Scientist: The target is a nucleotidyltransferase from the Terrabacteria group: MEEKQLRQILRALREELNTALGEECVENIILYGSRARGDARDDSDIDVLIVLRNNFKYGAMLKKTSRVVAKLSLENDVVISRAFATRQQYEQSKIPFLMNVRREGIAV

The starting nanobody, numbered sequentially, is: QVQLVETGGGLVQAGGSLRLSCATSGFTFSRKSLGWYRQAPGKERELVASIDVLGNTDYADSVKGRFTISRDNAKNTISLEMNSLKPDDTAVYYCNIHGSRGGIRGNWGQGTQVTVSS

In silico complex, binder last:
């Protein structure tokens, strides 16, 4: 996957997620994993962390984001994987996953 | 290559319990959301439980309150504890990376058969 295509997918994802969730709910969207590190293969996932301003119900977030993620994945023949954290978790958690995302992630 | 090995299935009476396990390799386990799926004869494969990298869980309505998904990042495994089993839970159970299009690159394990007799 070329860098230009990745940027186009991420831009579309940001715009459609902000619409689906509301901009007042979304603090940030962070690309992580191999595509953020620069060591992705062409068939690597696009991994994103959706940082929410407030507490959330995971099932509700999955439902609200499923159409956008499925649409962009199908249109671009990619796999988009999403995870959710509160702003507080993202900024303060000592969980190794979130420490790695803070170190290596790229704001979308 | 992604590898997924499901174990723990079997024949159980209605009301009984089983615990499924999934051993994984070929990807960075701690960075992926994972799910348990099932497929009954003549039906499409369906997601029954998912768990994200932070341990958030979600369940299909048909299994909510009866099934529990968990993950062990040290062992690269996920588990499904199934309680109060019903004949309708009869299916082959599979684990996979949970994403927009199901399993990555079409890689599915052989699954593990769960049969619930009345």
């Amino acid at each position: 996957m070329e860098e230009k295509q990745l940027r186009q997918i991420l831009r579309a994802l940001r715009e459609e997620l902000n619409t689906a969730l509301g901009e007042e709910c979304v603090e940030n969207i962070i690309l992580y994993g191999s595509r953020a590190r620069g060591d992705a293969r062409d068939d690597s996932d696009i991994d994103v962390l959706i940082v929410l301003r407030n507490n959330f119900k995971y099932g509700a977030m999955l439902k609200k984001t499923s159409r956008v993620v499925a649409k962009l994945s199908l249109e671009n023949d990619v796999v988009i994987s999403r995870a959710f954290a509160t702003r507080q978790q993202y900024e303060q958690s000592k969980i190794p996953f979130l420490m790695n995302v803070r170190r290596e992630g790229i704001a979308v | 290559q992604v590898q997924l090995v499901e174990t723990g299935g079997g024949l159980v009476q209605a009301g009984g319990s089983l615990r499924l396990s999934c051993a994984t390799s070929g990807f960075t386990f701690s960075r992926k959301s994972l799910g348990w799926y099932r497929q009954a004869p003549g039906k499409e494969r369906e997601l029954v439980a998912s768990i994200d990298v932070l341990g958030n869980t979600d369940y299909a309505d048909s299994v909510k309150g009866r099934f529990t998904i968990s993950r062990d990042n040290a062992k690269n495994t996920i588990s499904l504890e199934m309680n109060s089993l019903k004949p309708d839970d009869t299916a082959v159970y599979y684990c996979n990376i949970h994403g927009s299009r199901g399993g990555i690159r079409g890689n599915w394990g052989q699954g593990t058969q769960v049969t619930v007799s009345s």

All structures and binding effects here are predicted rather than measured.

The first variant combines L54I, N56S and R105L. Binder Leu54 rests against target Ala85 and Leu98, Asn56 against target Tyr58, and Arg105 grazes target Asp45. Does it improve binding?

Colleague: No, a regression is predicted. The model finds no reliable pose, so no single substitution can be blamed.

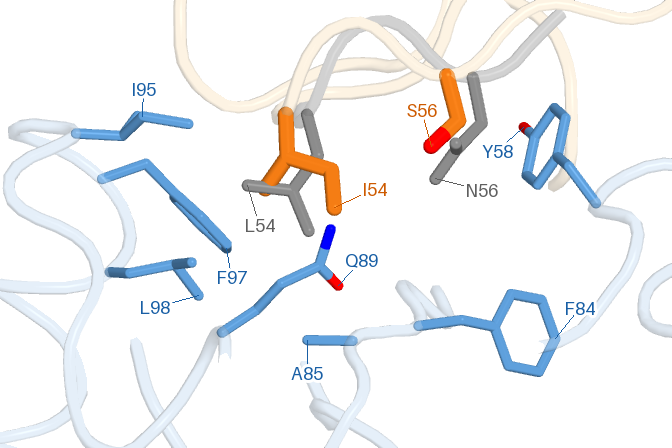
L54I and N56S near target Tyr58, Ala85 and Leu98, with old side chains gray, new ones orange and target residues blue. Each close-up shows one of several predicted models, with close polar atoms joined by dashes; the discussion ignores those that don't recur across predictions.

Scientist: Binder Lys32 forms salt bridges with target Asp45 and Asp47. Does K32L disrupt association?

Colleague: Yes, predicted association is disrupted, and the placement becomes uncertain. Leucine probably gives up the charge pairing with nothing to compensate.

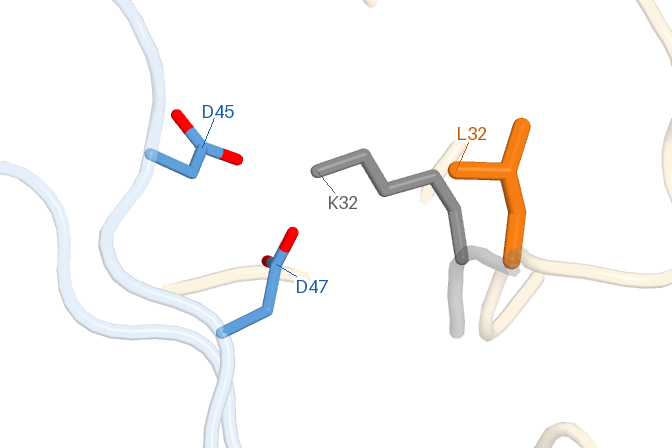
K32L beside target Asp45 and Asp47.

Scientist: R105I replaces the arginine that grazes target Asp45. Its effect?

Colleague: Negative, by prediction, with no dependable pose. So faint an original contact doesn't explain the loss.

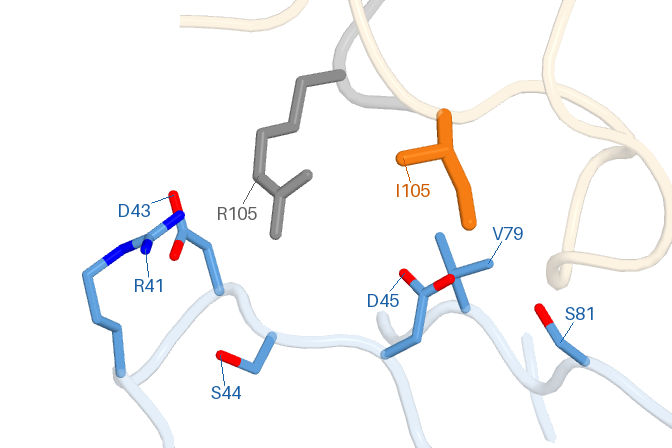
R105I overlaid on the earlier pose, near target Asp45 and Val79.

Scientist: Gain, loss or no change from R105K, which keeps the positive charge at that position?

Colleague: No change is predicted. Lysine makes no lasting target contact, suggesting the brush with target Asp45 matters little.

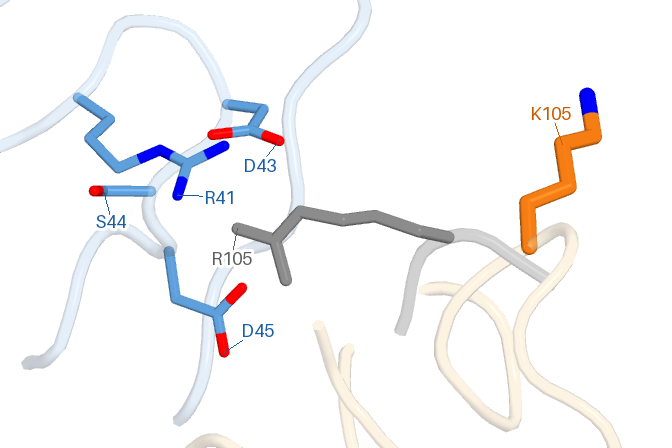
R105K near target Asp43 and Asp45.

Scientist: Does replacing the same arginine through R105L alone improve binding?

Colleague: No, modelled binding is neither better nor worse. Leucine meets target Val79, while binder Arg101 leaves target Ser73, perhaps an even trade.

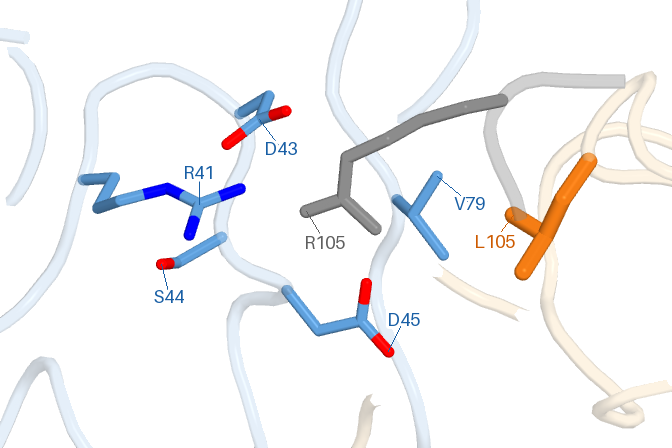
R105L near target Asp45 and Val79.

Scientist: Does L54I alone, at the contact with target Ala85 and Leu98, disrupt association?

Colleague: No, predicted association is unaffected. Isoleucine keeps both contacts and adds target Phe97, and binder Asn56 hydrogen-bonds to the target Phe84 backbone, but binder Ser100 and Arg101 lose contacts. With L54I and R105L each neutral, the first variant's loss probably reflects N56S or the combination.

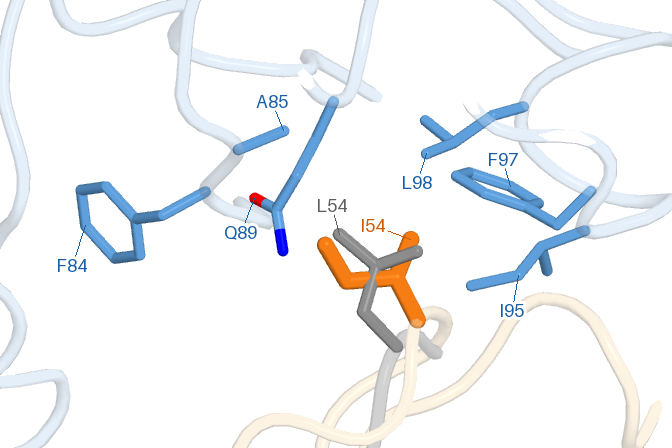
L54I among target Ala85, Phe97 and Leu98.

Scientist: Binder Asp52 lies against target Tyr58, while binder His98 and Gly99 skim target Ser81 and Ile80, respectively. What's the effect of D52G, H98Y and G99Y together?

Colleague: Strongly negative in the prediction, with no credible pose. Two added rings may crowd the target strand, though the substitutions aren't separated.

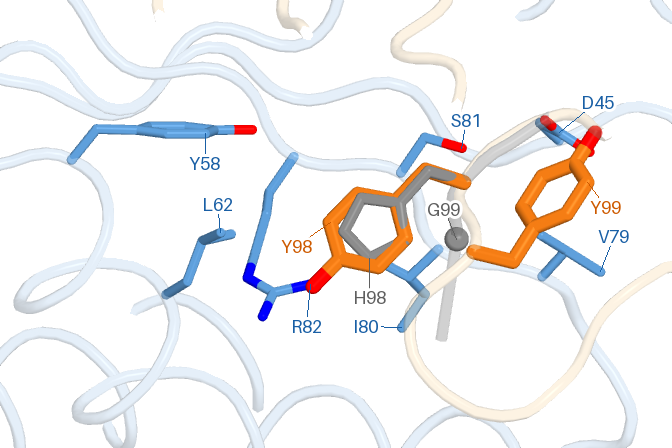
H98Y and G99Y overlaid on the earlier pose, near target Ile80 and Ser81.

Scientist: Back at the arginine by target Asp45: gain, loss or no change from R105M?

Colleague: No computed change. Methionine finds no stable partner, so positive charge seems dispensable here.

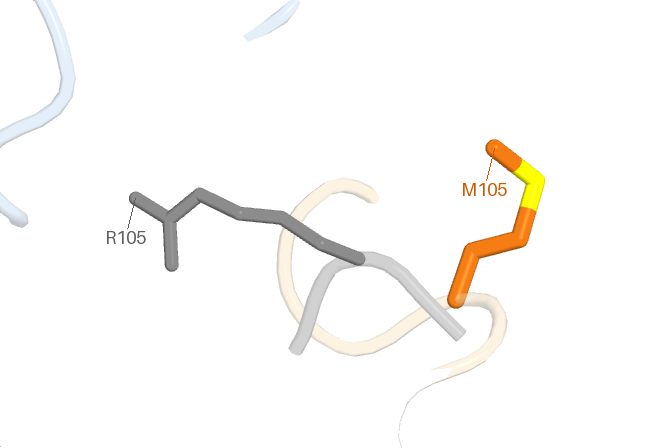
R105M, with the old binder overlaid on the new pose.

Scientist: Binder Ser30 only brushes target Phe97. Is S30D an improvement?

Colleague: No, expected binding is about the same. Aspartate brushes that ring just as lightly, probably too peripheral to matter.

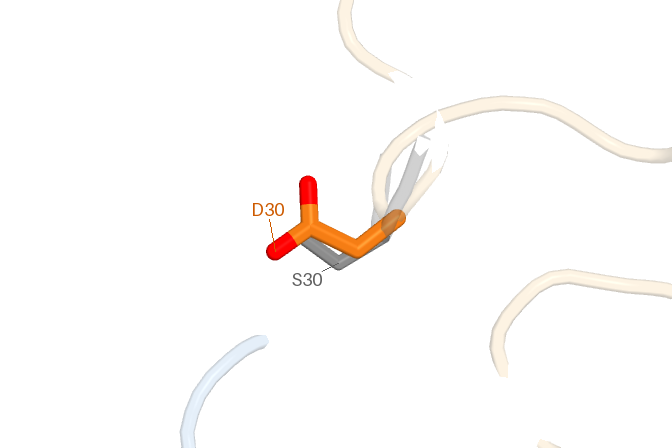
S30D on the binder.

Scientist: Next come D52A, L54D and S100A. The first two positions touch target Tyr58, Ala85 and Leu98. Binder Ser100 touches target Val69 and hydrogen-bonds to target Ser73 and the Ile80 backbone. Is association disrupted?

Colleague: Yes, severely, in the model, and no clear pose emerges. Placing a charge on a hydrophobic patch and removing serine's hydroxyl could both contribute.

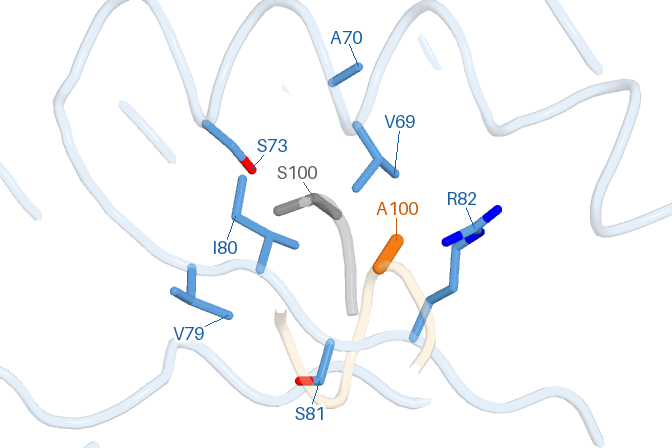
S100A overlaid on the earlier pose, near target Val69, Ser73 and Ile80.

Scientist: Binder Val53 leans on target Phe97. The effect of V53P?

Colleague: Positive, as predicted binding improves, and this variant replaces the starting design as the incumbent. Proline touches target Ala83 as well as Phe97, and binder Asn56 gains a hydrogen bond to the target Phe84 backbone. The proline ring may stiffen CDR2 in a shape that fits this hydrophobic surface.

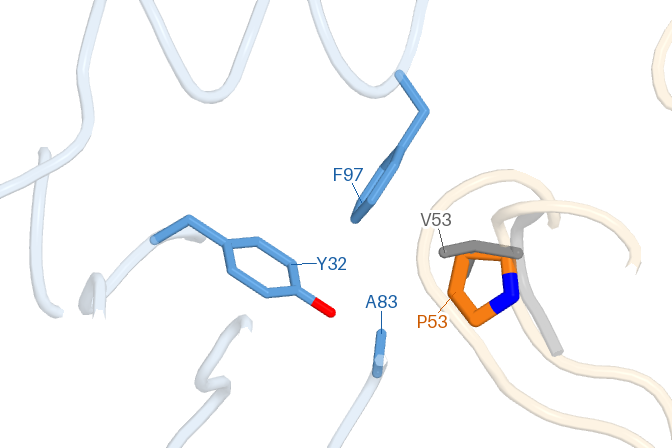
V53P beside target Ala83 and Phe97.

Scientist: Binder Arg31 pairs with target Glu104 but sits near the like-charged target Arg37. Gain, loss or no change from R31L with P53V and N56T, which alter the contacts you just described?

Colleague: A large predicted loss, leaving no trustworthy pose. Reverting the proline presumably surrenders its benefit, and leucine cannot form the salt bridge, but their shares are unknown.

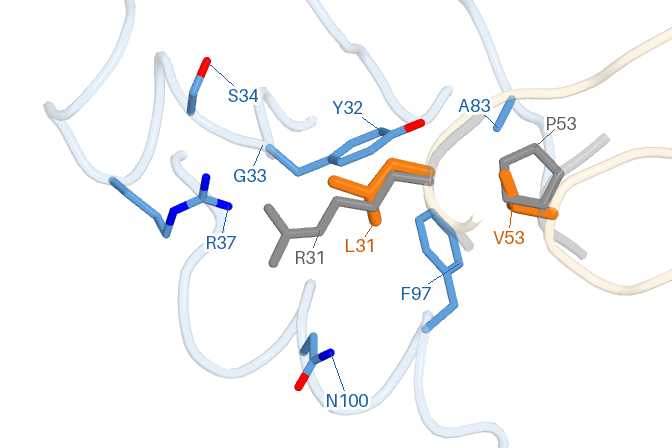
R31L and P53V near target Arg37, Ala83 and Phe97.

Scientist: In the incumbent, Ser30 grazes target Phe97, Leu54 nestles among target Ala85, Ile95, Phe97 and Leu98, and Arg101 forms a salt bridge with target Asp77. Do S30A, L54W and R101Q improve binding?

Colleague: No, a large regression is predicted, with the placement unresolved. Tryptophan may be too bulky for that patch, and glutamine lacks the charge for the salt bridge.

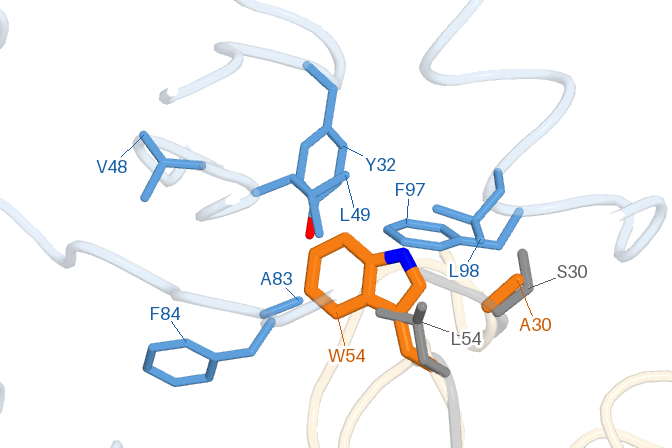
L54W and S30A overlaid on the earlier pose, near target Phe97 and Leu98.

Scientist: Binder Arg31 pairs with target Glu104, Lys32 with target Asp45 and Asp47, and Asp58 touches target Tyr58 and Leu62. Do R31E, K32Y and D58E disrupt association?

Colleague: No, modelled association is essentially unaffected, so the incumbent stays. Binder Glu31 contacts target Tyr32 and pairs with target Arg37, though near the target's acidic Asp47 and Glu104. Binder Tyr32 holds no steady contact, while binder Glu58 adds a hydrogen bond to the target Gly59 backbone. The new interactions may offset the lost salt bridges.

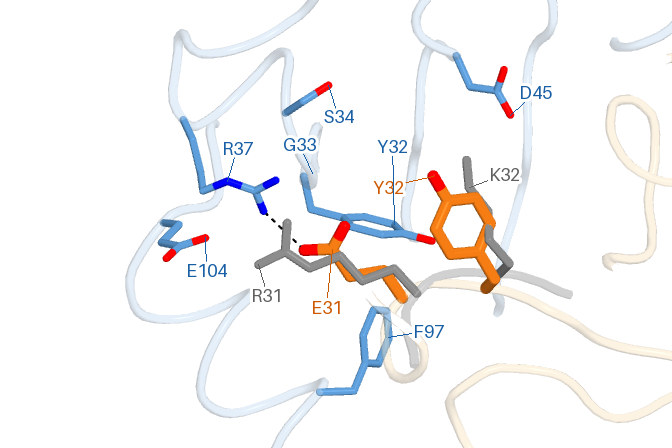
R31E and K32Y near target Tyr32, Arg37, Asp45 and Glu104.

Scientist: Binder Asp52 sits against target Tyr58. What's the effect of D52Q?

Colleague: Strongly positive, by prediction, making this the incumbent. Glutamine keeps that contact, reaches target Phe84 and hydrogen-bonds to its backbone, a bond binder Asn56 gives up. Binder Asp58 trades target Leu62 for Gly59. The longer, neutral side chain probably suits the strand because its amide can donate a hydrogen bond, which aspartate's carboxylate cannot.

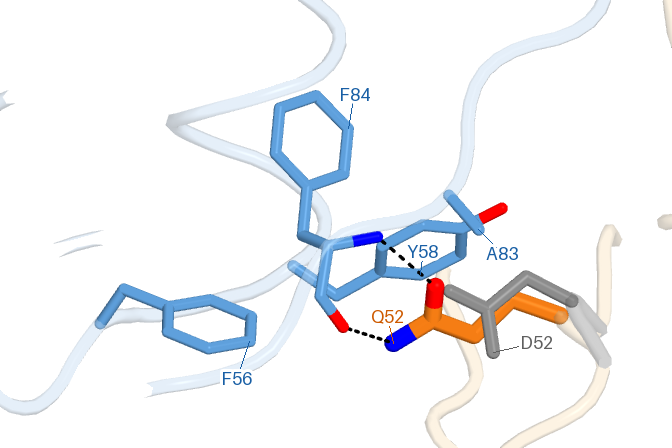
D52Q beside target Tyr58 and Phe84.

Scientist: Binder Ser100 fits against target Val69 and Ile80, hydrogen-bonding to target Ser73 and the Ile80 backbone. Gain, loss or no change from S100I?

Colleague: A predicted loss. Isoleucine merely grazes target Val79, the hydrogen bonds vanish, and binder Arg101 loses its salt bridge to target Asp77. A bulkier residue without a hydroxyl likely pushes CDR3 off the strand.

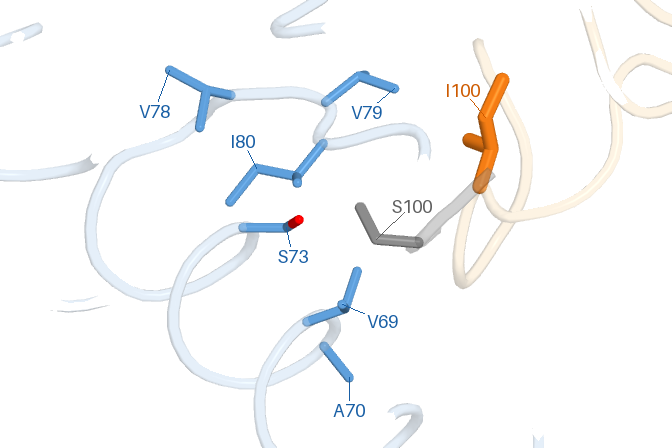
S100I near target Val69, Ser73, Val79 and Ile80.

Scientist: Binder Arg31, still near target Arg37, now has a backbone hydrogen bond to target Tyr32 and meets target Phe97 and Glu104. Binder Gly99 skims target Ile80 and Ser81, and Arg105 skims target Asp77 and Val79. Do R31Y, G99A and R105L improve binding?

Colleague: Yes, an improvement is predicted, and all three are kept. Binder Tyr31 retains the backbone bond, lies against target Tyr32, Gly33, Phe97 and Asn100, and hydrogen-bonds to target Glu104. Binder Ala99 meets target Ser81, binder His98 gains target Leu62, and binder Leu105 has no lasting partner. Broader packing and relief of charge repulsion are plausible reasons, though no substitution can take sole credit.

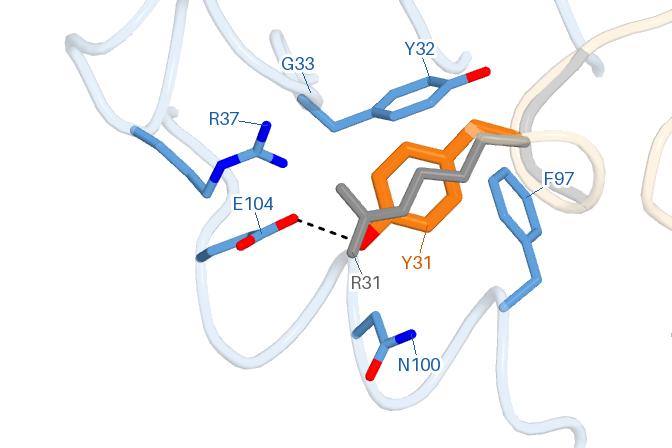
R31Y among target Tyr32, Arg37, Phe97, Asn100 and Glu104.

Scientist: Which design is best overall?

Colleague: That last variant, carrying R31Y, D52Q, V53P, G99A and R105L. It has a confidently modelled interface and is predicted to bind far better than the start: QVQLVETGGGLVQAGGSLRLSCATSGFTFSYKSLGWYRQAPGKERELVASIQPLGNTDYADSVKGRFTISRDNAKNTISLEMNSLKPDDTAVYYCNIHASRGGILGNWGQGTQVTVSS

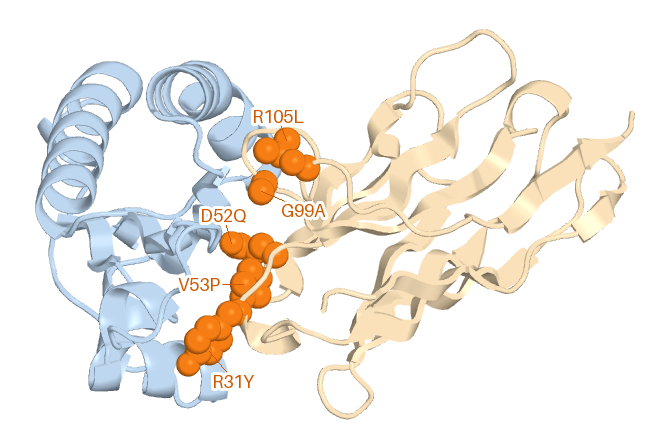
The final complex, with the target pale blue, the binder pale orange and side chains that differ from the start as orange spheres.

Scientist: What does this target want from a binder?

Colleague: In CDR2, the predictions favor Gln52 bonding to the target Phe84 backbone, Pro53 against target Ala83 and Phe97, and a medium-sized hydrophobic residue at 54, with binder Asn56 and Asp58 against target Tyr58. In CDR3, they favor a small, polar Ser100 along target Ile80 and a positive Arg101 by target Asp77. In CDR1, they favor Lys32 facing the target's aspartates, unless other changes compensate, and an aromatic Tyr31, supported only together with binder Ala99 and Leu105.

They disfavor leucine at binder position 32 and isoleucine at 100 or 105, although 105 accepts lysine, leucine and methionine. Aspartate or tryptophan at 54 and tyrosines at 98 and 99 also look best avoided, though that evidence comes only from combined substitutions.